The target is a DUF1795 domain-containing protein from Halomarina, and the binder is an 81-residue minibinder with three helices behind a long N-terminal loop. Every structure and every verdict below is computed; the labels express how good an interface is predicted to be, and no experiment stands behind them.

Target sequence: MDGPTRDVRLDRRRLLAGVGATGVTALAGCLGVLTGDEPARFGASAATVPDSTLAATGYGHHRTSESPVTRTYEVAGQSRDVEATNVVAEYERAVEIPLVGRFRAAVFAALSTPQVAVLGETFNPVGEMSTDELLAMVQERYEALRDLRRESERRVTVLGEETRATRYAGTALLLGGDVRVEIFLTITEAVAAGGDFVLGIGAYPRVLDDRDEVTAMLESIRHEG

Starting design: DDDDFFFGDAKDRFDKKDLAFFFKVLEKFSKGKLDEKEAEERLEELKEEGKKEFLEFFYQVAKAFFPDDKDFLAMIKRFLQ

The starting design lays its N-terminal loop and the faces of helices 1 and 3 against a sheet of the target. The loop runs beside the target strand holding Arg102 and Arg104, and binder residues Phe6 and Asp9 form backbone-to-backbone hydrogen bonds with those two arginines. Binder Phe5, Phe6 and Phe7 point into nonpolar ground: Phe5 meets target Val107, Tyr142 and Leu145, Phe6 sits among Ala105, Ala106, Ile183, Ala203, Tyr204 and Pro205, and Phe7 rests on Phe103, Leu174, Leu175 and Val179. From helix 1, Lys16 and Lys31 form salt bridges with target Asp178 and Glu182, while Phe23 covers Phe103, Val179 and Val181. From helix 3, Phe57, Val61 and Phe65 cover the target around Ile97, Phe103 and Val207. Helix 2 makes no listed contact. This design is the first parent sequence.

### Variant 1: Glu27→Ala

Predicted binding is reduced, and the parent sequence stands. In the parent sequence, the Glu27 side chain, on helix 1, hydrogen-bonds to the backbone of target Glu182 and lies against Glu182 and Val207, although its charge sits close to the like charge of Glu182. Ala27 keeps only a faint touch on Val207. The loss of the hydrogen bond probably outweighs any relief from the neighboring negative charges. Phe6 also loses its backbone pairing with Arg104, and Phe23 its contact with Val179.

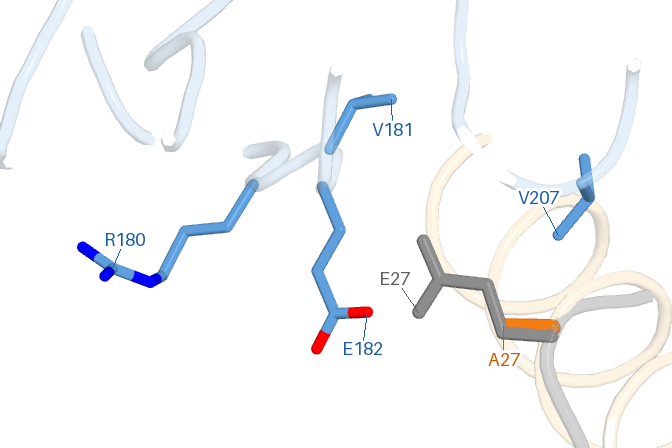
Glu27→Ala on binder helix 1, with the old side chain in gray, the new one in orange and target residues Arg180, Val181, Glu182 and Val207 in blue. These views use one predicted model apiece and draw its polar contacts as dashes; only those that persist from model to model count as bonds in the text.

### Variant 2: Phe7→Leu

This variant is expected to be a stronger binder, and Leu7 is carried forward into a new parent sequence. Phe7, in the N-terminal loop, spreads over target Phe103, Leu174, Leu175 and Val179; Leu7 settles on Leu174 and Leu175 alone. The contact list gets shorter, and Phe6 loses its backbone hydrogen bond with Arg104, so contact counting does not explain the gain. A smaller nonpolar side chain may simply suit this leucine-lined spot better than a bulky ring.

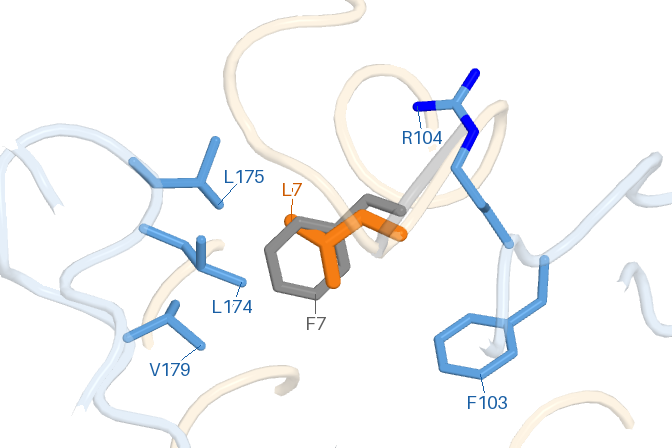
Phe7→Leu in the binder's N-terminal loop, beside target residues Phe103, Arg104, Leu174, Leu175 and Val179.

### Variant 3: Asp9→Ser

The substitution reduces predicted binding, so Asp9 stays. In the parent sequence this loop residue pairs with target Arg102 through its backbone, hydrogen-bonds to the Arg102 backbone through its side chain, and lies against Gly101 and Arg102. Ser9 retains both kinds of hydrogen bond but loses the packing. It also lacks the negative charge, which is likely to be useful beside an arginine. Nearby, Asp4 gains contacts with Leu175 and Leu7 gains one with Phe103, without making up the difference.

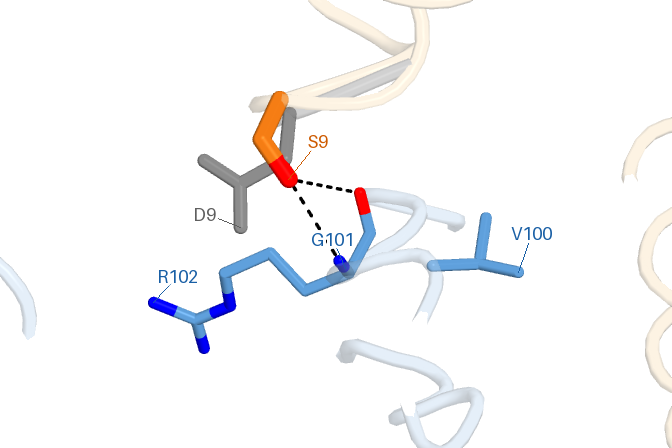
Asp9→Ser in the binder's loop, with target residues Val100, Gly101 and Arg102.

### Variant 4: Asp4→Glu

Predicted binding is unchanged, and the parent sequence keeps Asp4. In its current pose Asp4 has no steady contact with the target; Glu4, one carbon longer, does no more than graze Arg104. The negative charge is the same in both, and with so little contact on either side, a flat result is what one would expect.

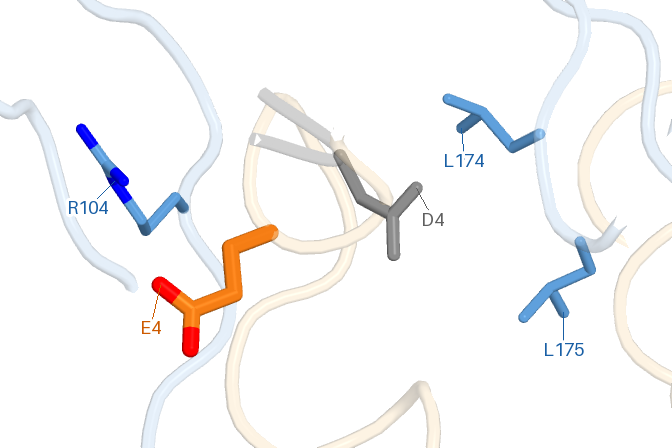
Asp4→Glu near the start of the binder, with target residues Arg104, Leu174 and Leu175.

### Variant 5: Phe23→Val

Here too the prediction does not move, and Phe23 is retained. From helix 1, Phe23 covers target Phe103, Val179 and Val181, whereas the smaller Val23 reaches only Val181. Since two contacts disappear at no predicted cost, this position may depend more on being nonpolar than on having an aromatic ring.

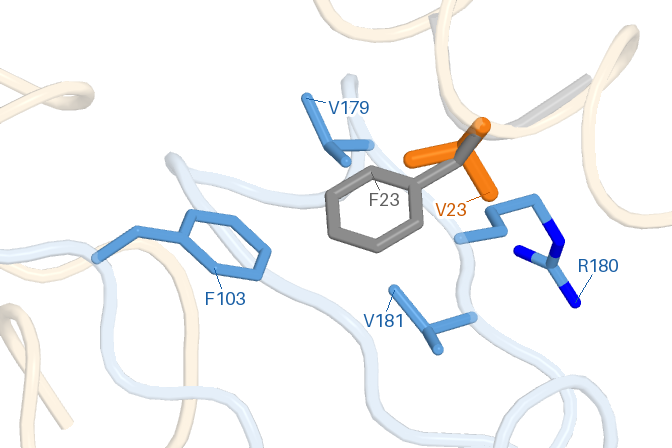
Phe23→Val on binder helix 1, facing target residues Phe103, Val179, Arg180 and Val181.

### Variant 6: Phe14→Tyr

This variant is expected to be a weaker binder, and Phe14 remains in the parent sequence. Both rings lie against target Val100 from the end of the binder's loop, and Asp4 even gains a salt bridge with Arg104. The contacts therefore give no reason for the decline. The one chemical difference is tyrosine's polar hydroxyl, which may be poorly placed beside a valine.

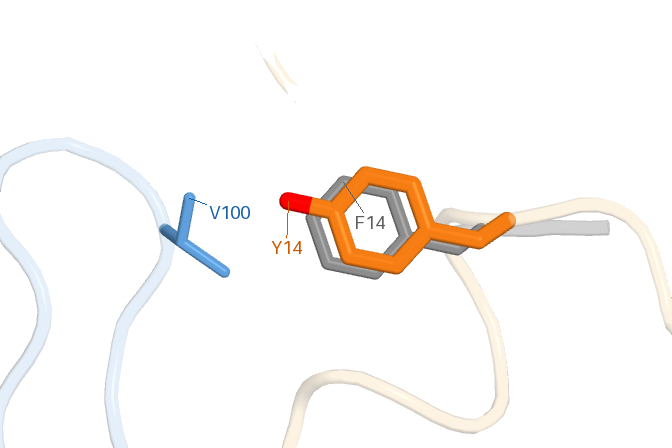
Phe14→Tyr at the end of the binder's loop, next to target residue Val100.

### Variant 7: Phe22→Met

Predicted binding is strongly reduced, and the parent sequence is kept. Phe22, on helix 1, has only a marginal touch on target Phe103, and Met22 has no steady contact at all. Elsewhere the pose looks richer: Asp4 now hydrogen-bonds to the backbone of Leu175 and lies against it, and Phe6 regains its backbone bond with Arg104. So large a drop is not explained by the interface. Phe22 may matter more to the binder's own packing, but the contacts cannot show that.

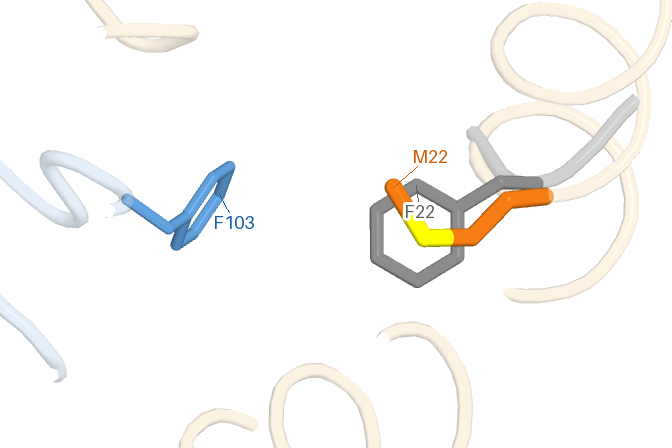
Phe22→Met on binder helix 1, with target residue Phe103.

### Variant 8: Phe23→Lys

The predicted loss is large, and Phe23 stays. The model no longer settles on a trustworthy arrangement of the two proteins, so Lys23 has no contacts that can be read. What it replaces is a ring resting on Phe103, Val179 and Val181. A positive charge is probably a poor match for that nonpolar patch, in keeping with the tolerance of valine at the same position.

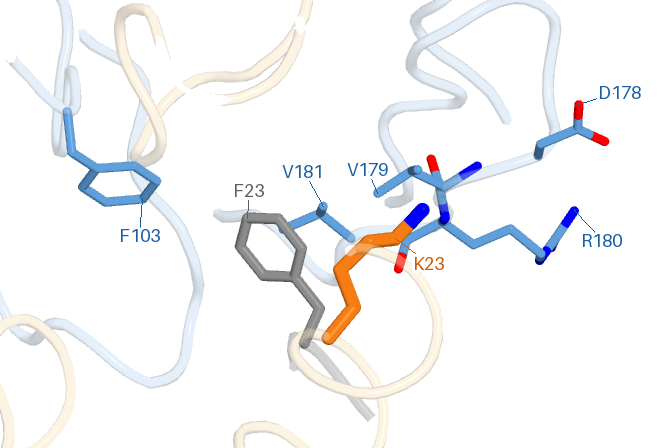
Phe23→Lys, with the variant laid onto the earlier design's pose, near target residues Phe103, Asp178, Val179, Arg180 and Val181.

### Variant 9: Leu7→Asp

This variant is expected to be a much weaker binder, and Leu7 is retained. Leu7 lies on target Leu174 and Leu175; Asp7 makes only slight contact with Phe103, Arg104 and Leu175. Placing a charge among leucines is the likely problem, even with an arginine nearby. The surroundings shift as well: Phe6 leaves Ala203, Asp9 leaves Gly101, and Glu27 loses its hydrogen bond to Glu182, while new contacts from Phe6, Leu19 and Phe23 do not compensate.

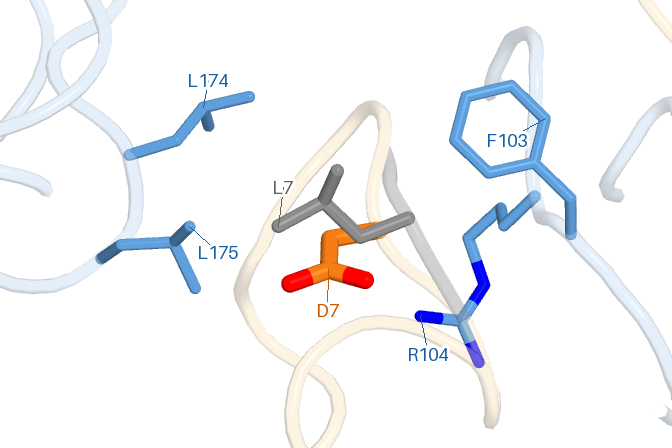
Leu7→Asp in the binder's loop, among target residues Phe103, Arg104, Leu174 and Leu175.

### Variant 10: Asp9→Trp/Arg13→Ile/Lys16→Met/Phe23→Arg

Predicted binding falls sharply, and none of the four substitutions is kept. The complex is not placed with any confidence, so the new contacts are unknown. The old ones are clear: Asp9 bonds with Arg102, Arg13 hydrogen-bonds through its side chain to the backbone of Leu99, Lys16 forms a salt bridge with Asp178, and Phe23 covers a nonpolar patch. Arg23 repeats the kind of charge that fares badly as Lys23, so it may contribute, but the shares of the four cannot be separated.

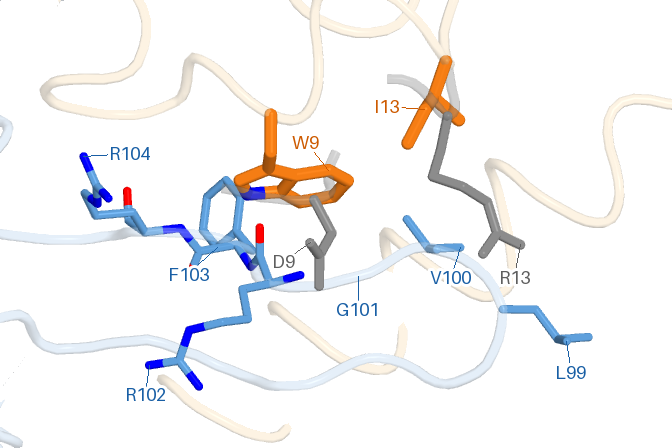
Asp9→Trp and Arg13→Ile in the binder's loop, with target residues Leu99, Val100, Gly101, Arg102, Phe103 and Arg104.

### Variant 11: Asp3→Pro/Phe5→Met/Phe22→Leu/Phe23→Arg

Again the predicted loss is large, and the parent sequence is unaltered. No reliable pose emerges. Before the change, Asp3 has no steady contact, Phe5 rests on target Val107, Tyr142 and Leu145, Phe22 just reaches Phe103, and Phe23 covers Phe103, Val179 and Val181. A positive charge at position 23 is once more a plausible contributor, though the variant does not isolate it.

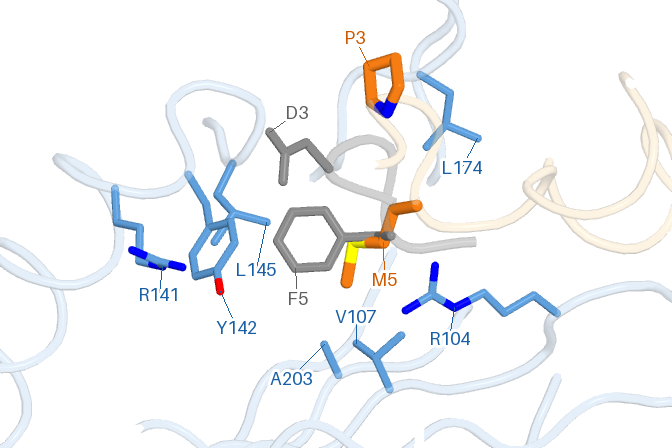
Asp3→Pro and Phe5→Met near the start of the binder, with target residues Arg104, Val107, Arg141, Tyr142, Leu145, Leu174 and Ala203.

### Variant 12: Leu7→Tyr

Predicted binding is much reduced, and Leu7 stays. Tyr7 holds on to Leu175 and gains a backbone-to-backbone hydrogen bond with Arg104, but gives up Leu174. At a distance, Glu27 loses both its hydrogen bond to Glu182 and its packing on Val207. A large side chain with a polar hydroxyl is probably ill suited to the spot that leucine fills.

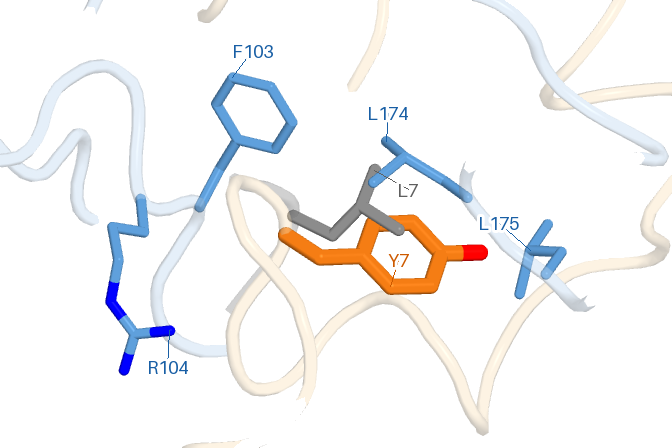
Leu7→Tyr in the binder's loop, with target residues Phe103, Arg104, Leu174 and Leu175.

### Variant 13: Leu7→Lys

This variant, too, is expected to be a far weaker binder, and it is set aside. Lys7 leaves both leucines and lies instead along Arg104, with which it also forms a backbone hydrogen bond. Two positive side chains side by side, in place of a leucine on leucines, is a likely reason for the drop. Asp1 gains a salt bridge with target Arg63 and Phe5 gains Ala172 and Ile183, but Phe6 loses Ala203 and Tyr204, and Asp9 loses Gly101.

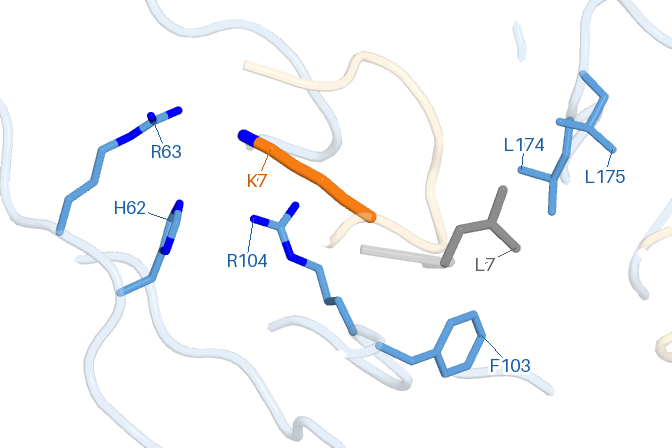
Leu7→Lys in the binder's loop, with target residues His62, Arg63, Phe103, Arg104, Leu174 and Leu175.

### Variant 14: Leu7→Met/Phe22→Ile/Lys28→Arg/Leu46→Phe

The four substitutions together bring a large predicted loss, and the parent sequence remains as it was. The pose is too uncertain to interpret. Of the original residues, only Leu7 has firm contacts with the target; Phe22 has a marginal one, and Lys28 and Leu46 have none that are steady. The interface therefore cannot say which change does the damage.

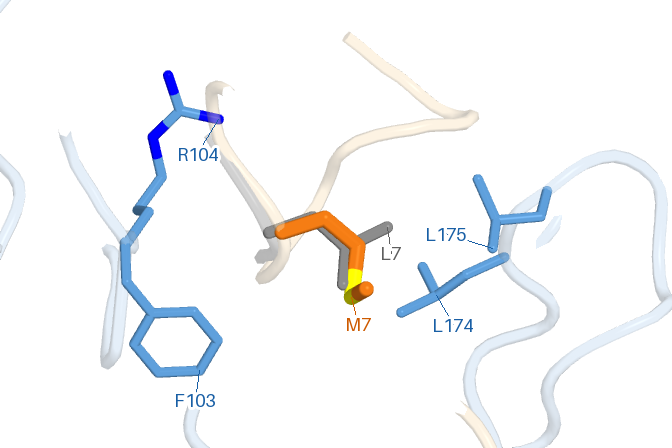
Leu7→Met in the binder's loop, with target residues Phe103, Arg104, Leu174 and Leu175.

### Variant 15: Asp2→Ser/Glu27→Asp/Glu53→Lys/Val61→Phe

Predicted binding is strongly reduced, and all four original residues stay. Ser2 brushes target Ala144, Leu145, Leu173 and Leu174, and Phe61 adds Leu208 to the existing contact with Phe103. Against that, Lys53 loses a slight touch on Leu99 and Val100, and Phe65 gives up Phe103 and Val207 for Val95. Asp27 stays near the like charge of Glu182 but no longer makes the hydrogen bond. Its shorter side chain may be part of the cause, though the effects cannot be told apart.

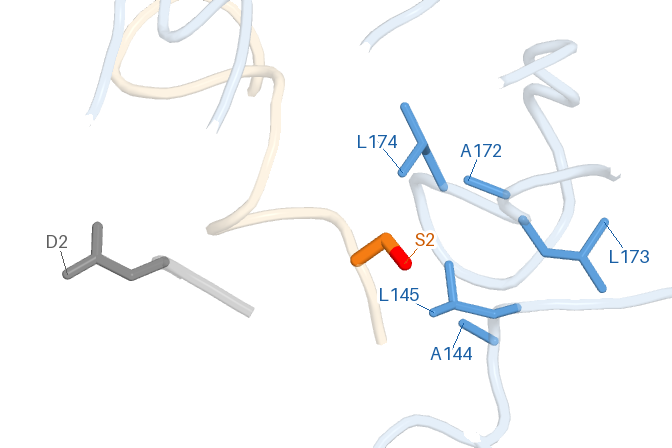
Asp2→Ser near the start of the binder, with the old binder laid onto the new pose, beside target residues Ala144, Leu145, Ala172, Leu173 and Leu174.

### Variant 16: Leu7→Met

Predicted binding is reduced, though less severely than with aspartate, tyrosine or lysine here, and Leu7 is kept. Met7 touches Leu174 and Leu175 as leucine does, adds Phe103, and gains a backbone hydrogen bond with Arg104. On contacts alone it should do at least as well, so they do not explain the result. Methionine is nonpolar but more flexible than leucine, which may count against it.

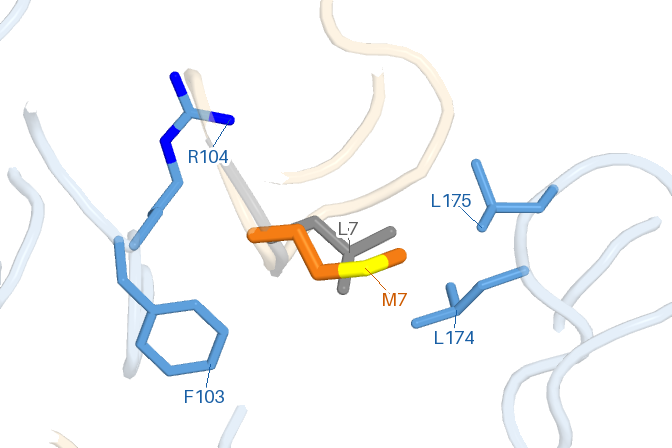
Leu7→Met as a single substitution, with target residues Phe103, Arg104, Leu174 and Leu175.

### Variant 17: Lys16→Tyr

The prediction is for a weaker binder, and Lys16 stays. From helix 1, Lys16 forms a salt bridge with target Asp178 and lies against Leu175. Tyr16 still packs against Asp178 but has no charge to pair with it, which is the likeliest reason for the decline. New contacts from Asp4 to Leu175 and a restored backbone bond between Phe6 and Arg104 do not rescue it.

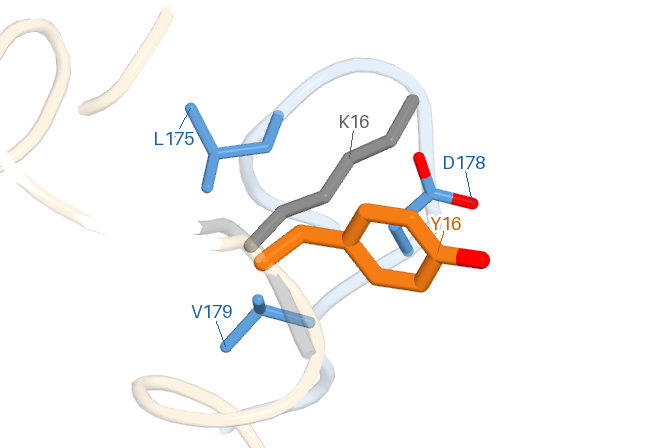
Lys16→Tyr on binder helix 1, with target residues Leu175, Asp178 and Val179.

### Variant 18: Asp3→Asn/Ala10→Ile/Ser30→Lys/Glu56→Ile

Predicted binding is improved, and all four substitutions are carried forward with Leu7. Asp3 has no steady contact, while the Asn3 side chain hydrogen-bonds to the backbone of target Ala144 and the residue lies against it. Ile10 turns a glancing touch on Arg102 and Phe103 into packing on Phe103, plausibly because it offers more nonpolar surface than alanine. Lys30 rests on Val207 just as Ser30 does, and Ile56 only brushes Ile97 and Pro98. The first two show the clearest new contacts, but the gain belongs to the set.

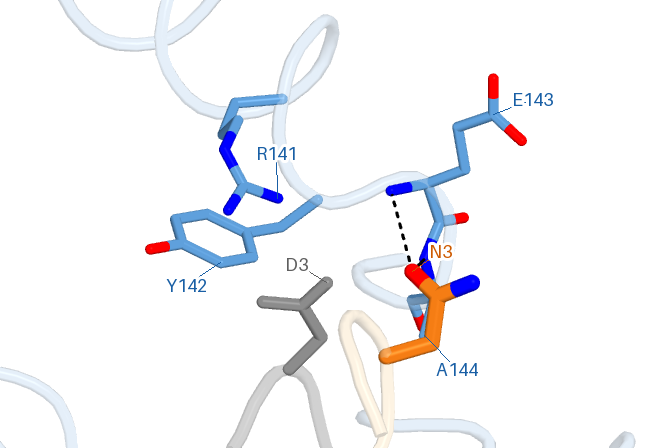
Asp3→Asn near the start of the binder, with target residues Arg141, Tyr142, Glu143 and Ala144.

### Final design

The last parent sequence is the overall best. It carries Asp3→Asn/Phe7→Leu/Ala10→Ile/Ser30→Lys/Glu56→Ile, and its predicted binding is far better than that of the starting design, with a confidently modelled interface.

Final design: DDNDFFLGDIKDRFDKKDLAFFFKVLEKFKKGKLDEKEAEERLEELKEEGKKEFLIFFYQVAKAFFPDDKDFLAMIKRFLQ

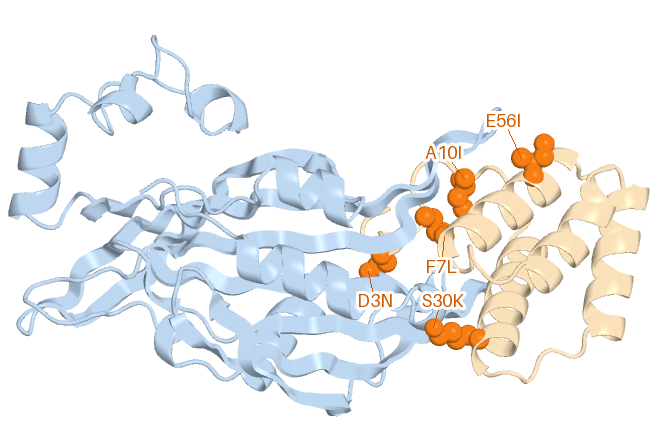
The whole final complex, with the target in pale blue, the binder in pale orange and the side chains that differ from the start as orange spheres.

### What this target wants from a binder

The predictions favor a loop that runs along the Arg102–Arg104 strand, backed by two helices. Position 7, over target Leu174 and Leu175, is the most closely examined: leucine is preferred, phenylalanine and methionine are weaker, and aspartate, lysine and tyrosine cost much more. Position 23, facing Phe103, Val179 and Val181, should be nonpolar; phenylalanine and valine are predicted to be equivalent, while lysine is strongly disfavored and arginine appears only in poor combinations.

Polar residues earn their place where they have a partner. The predictions favor aspartate at position 9 beside Arg102, lysine at 16 opposite Asp178, and glutamate at 27, whose side chain reaches the backbone of Glu182. At position 14, beside Val100, phenylalanine is preferred to tyrosine. Phe22 should be left alone, although its contacts do not say why. Position 4 accepts either acidic residue.

Asparagine at 3 and isoleucine at 10 look helpful, but they are tested only together with Lys30 and Ile56. Phe6, Lys31, Phe57 and Phe65 line the modelled interface without being varied, so their importance is inferred from the pose alone. The main things to avoid are charges set on the leucine and valine patches, and the loss of a side chain that already pairs with the target. A longer list of contacts is not a reliable guide: Leu7 makes fewer than Phe7 or Met7, yet is predicted to do better than either.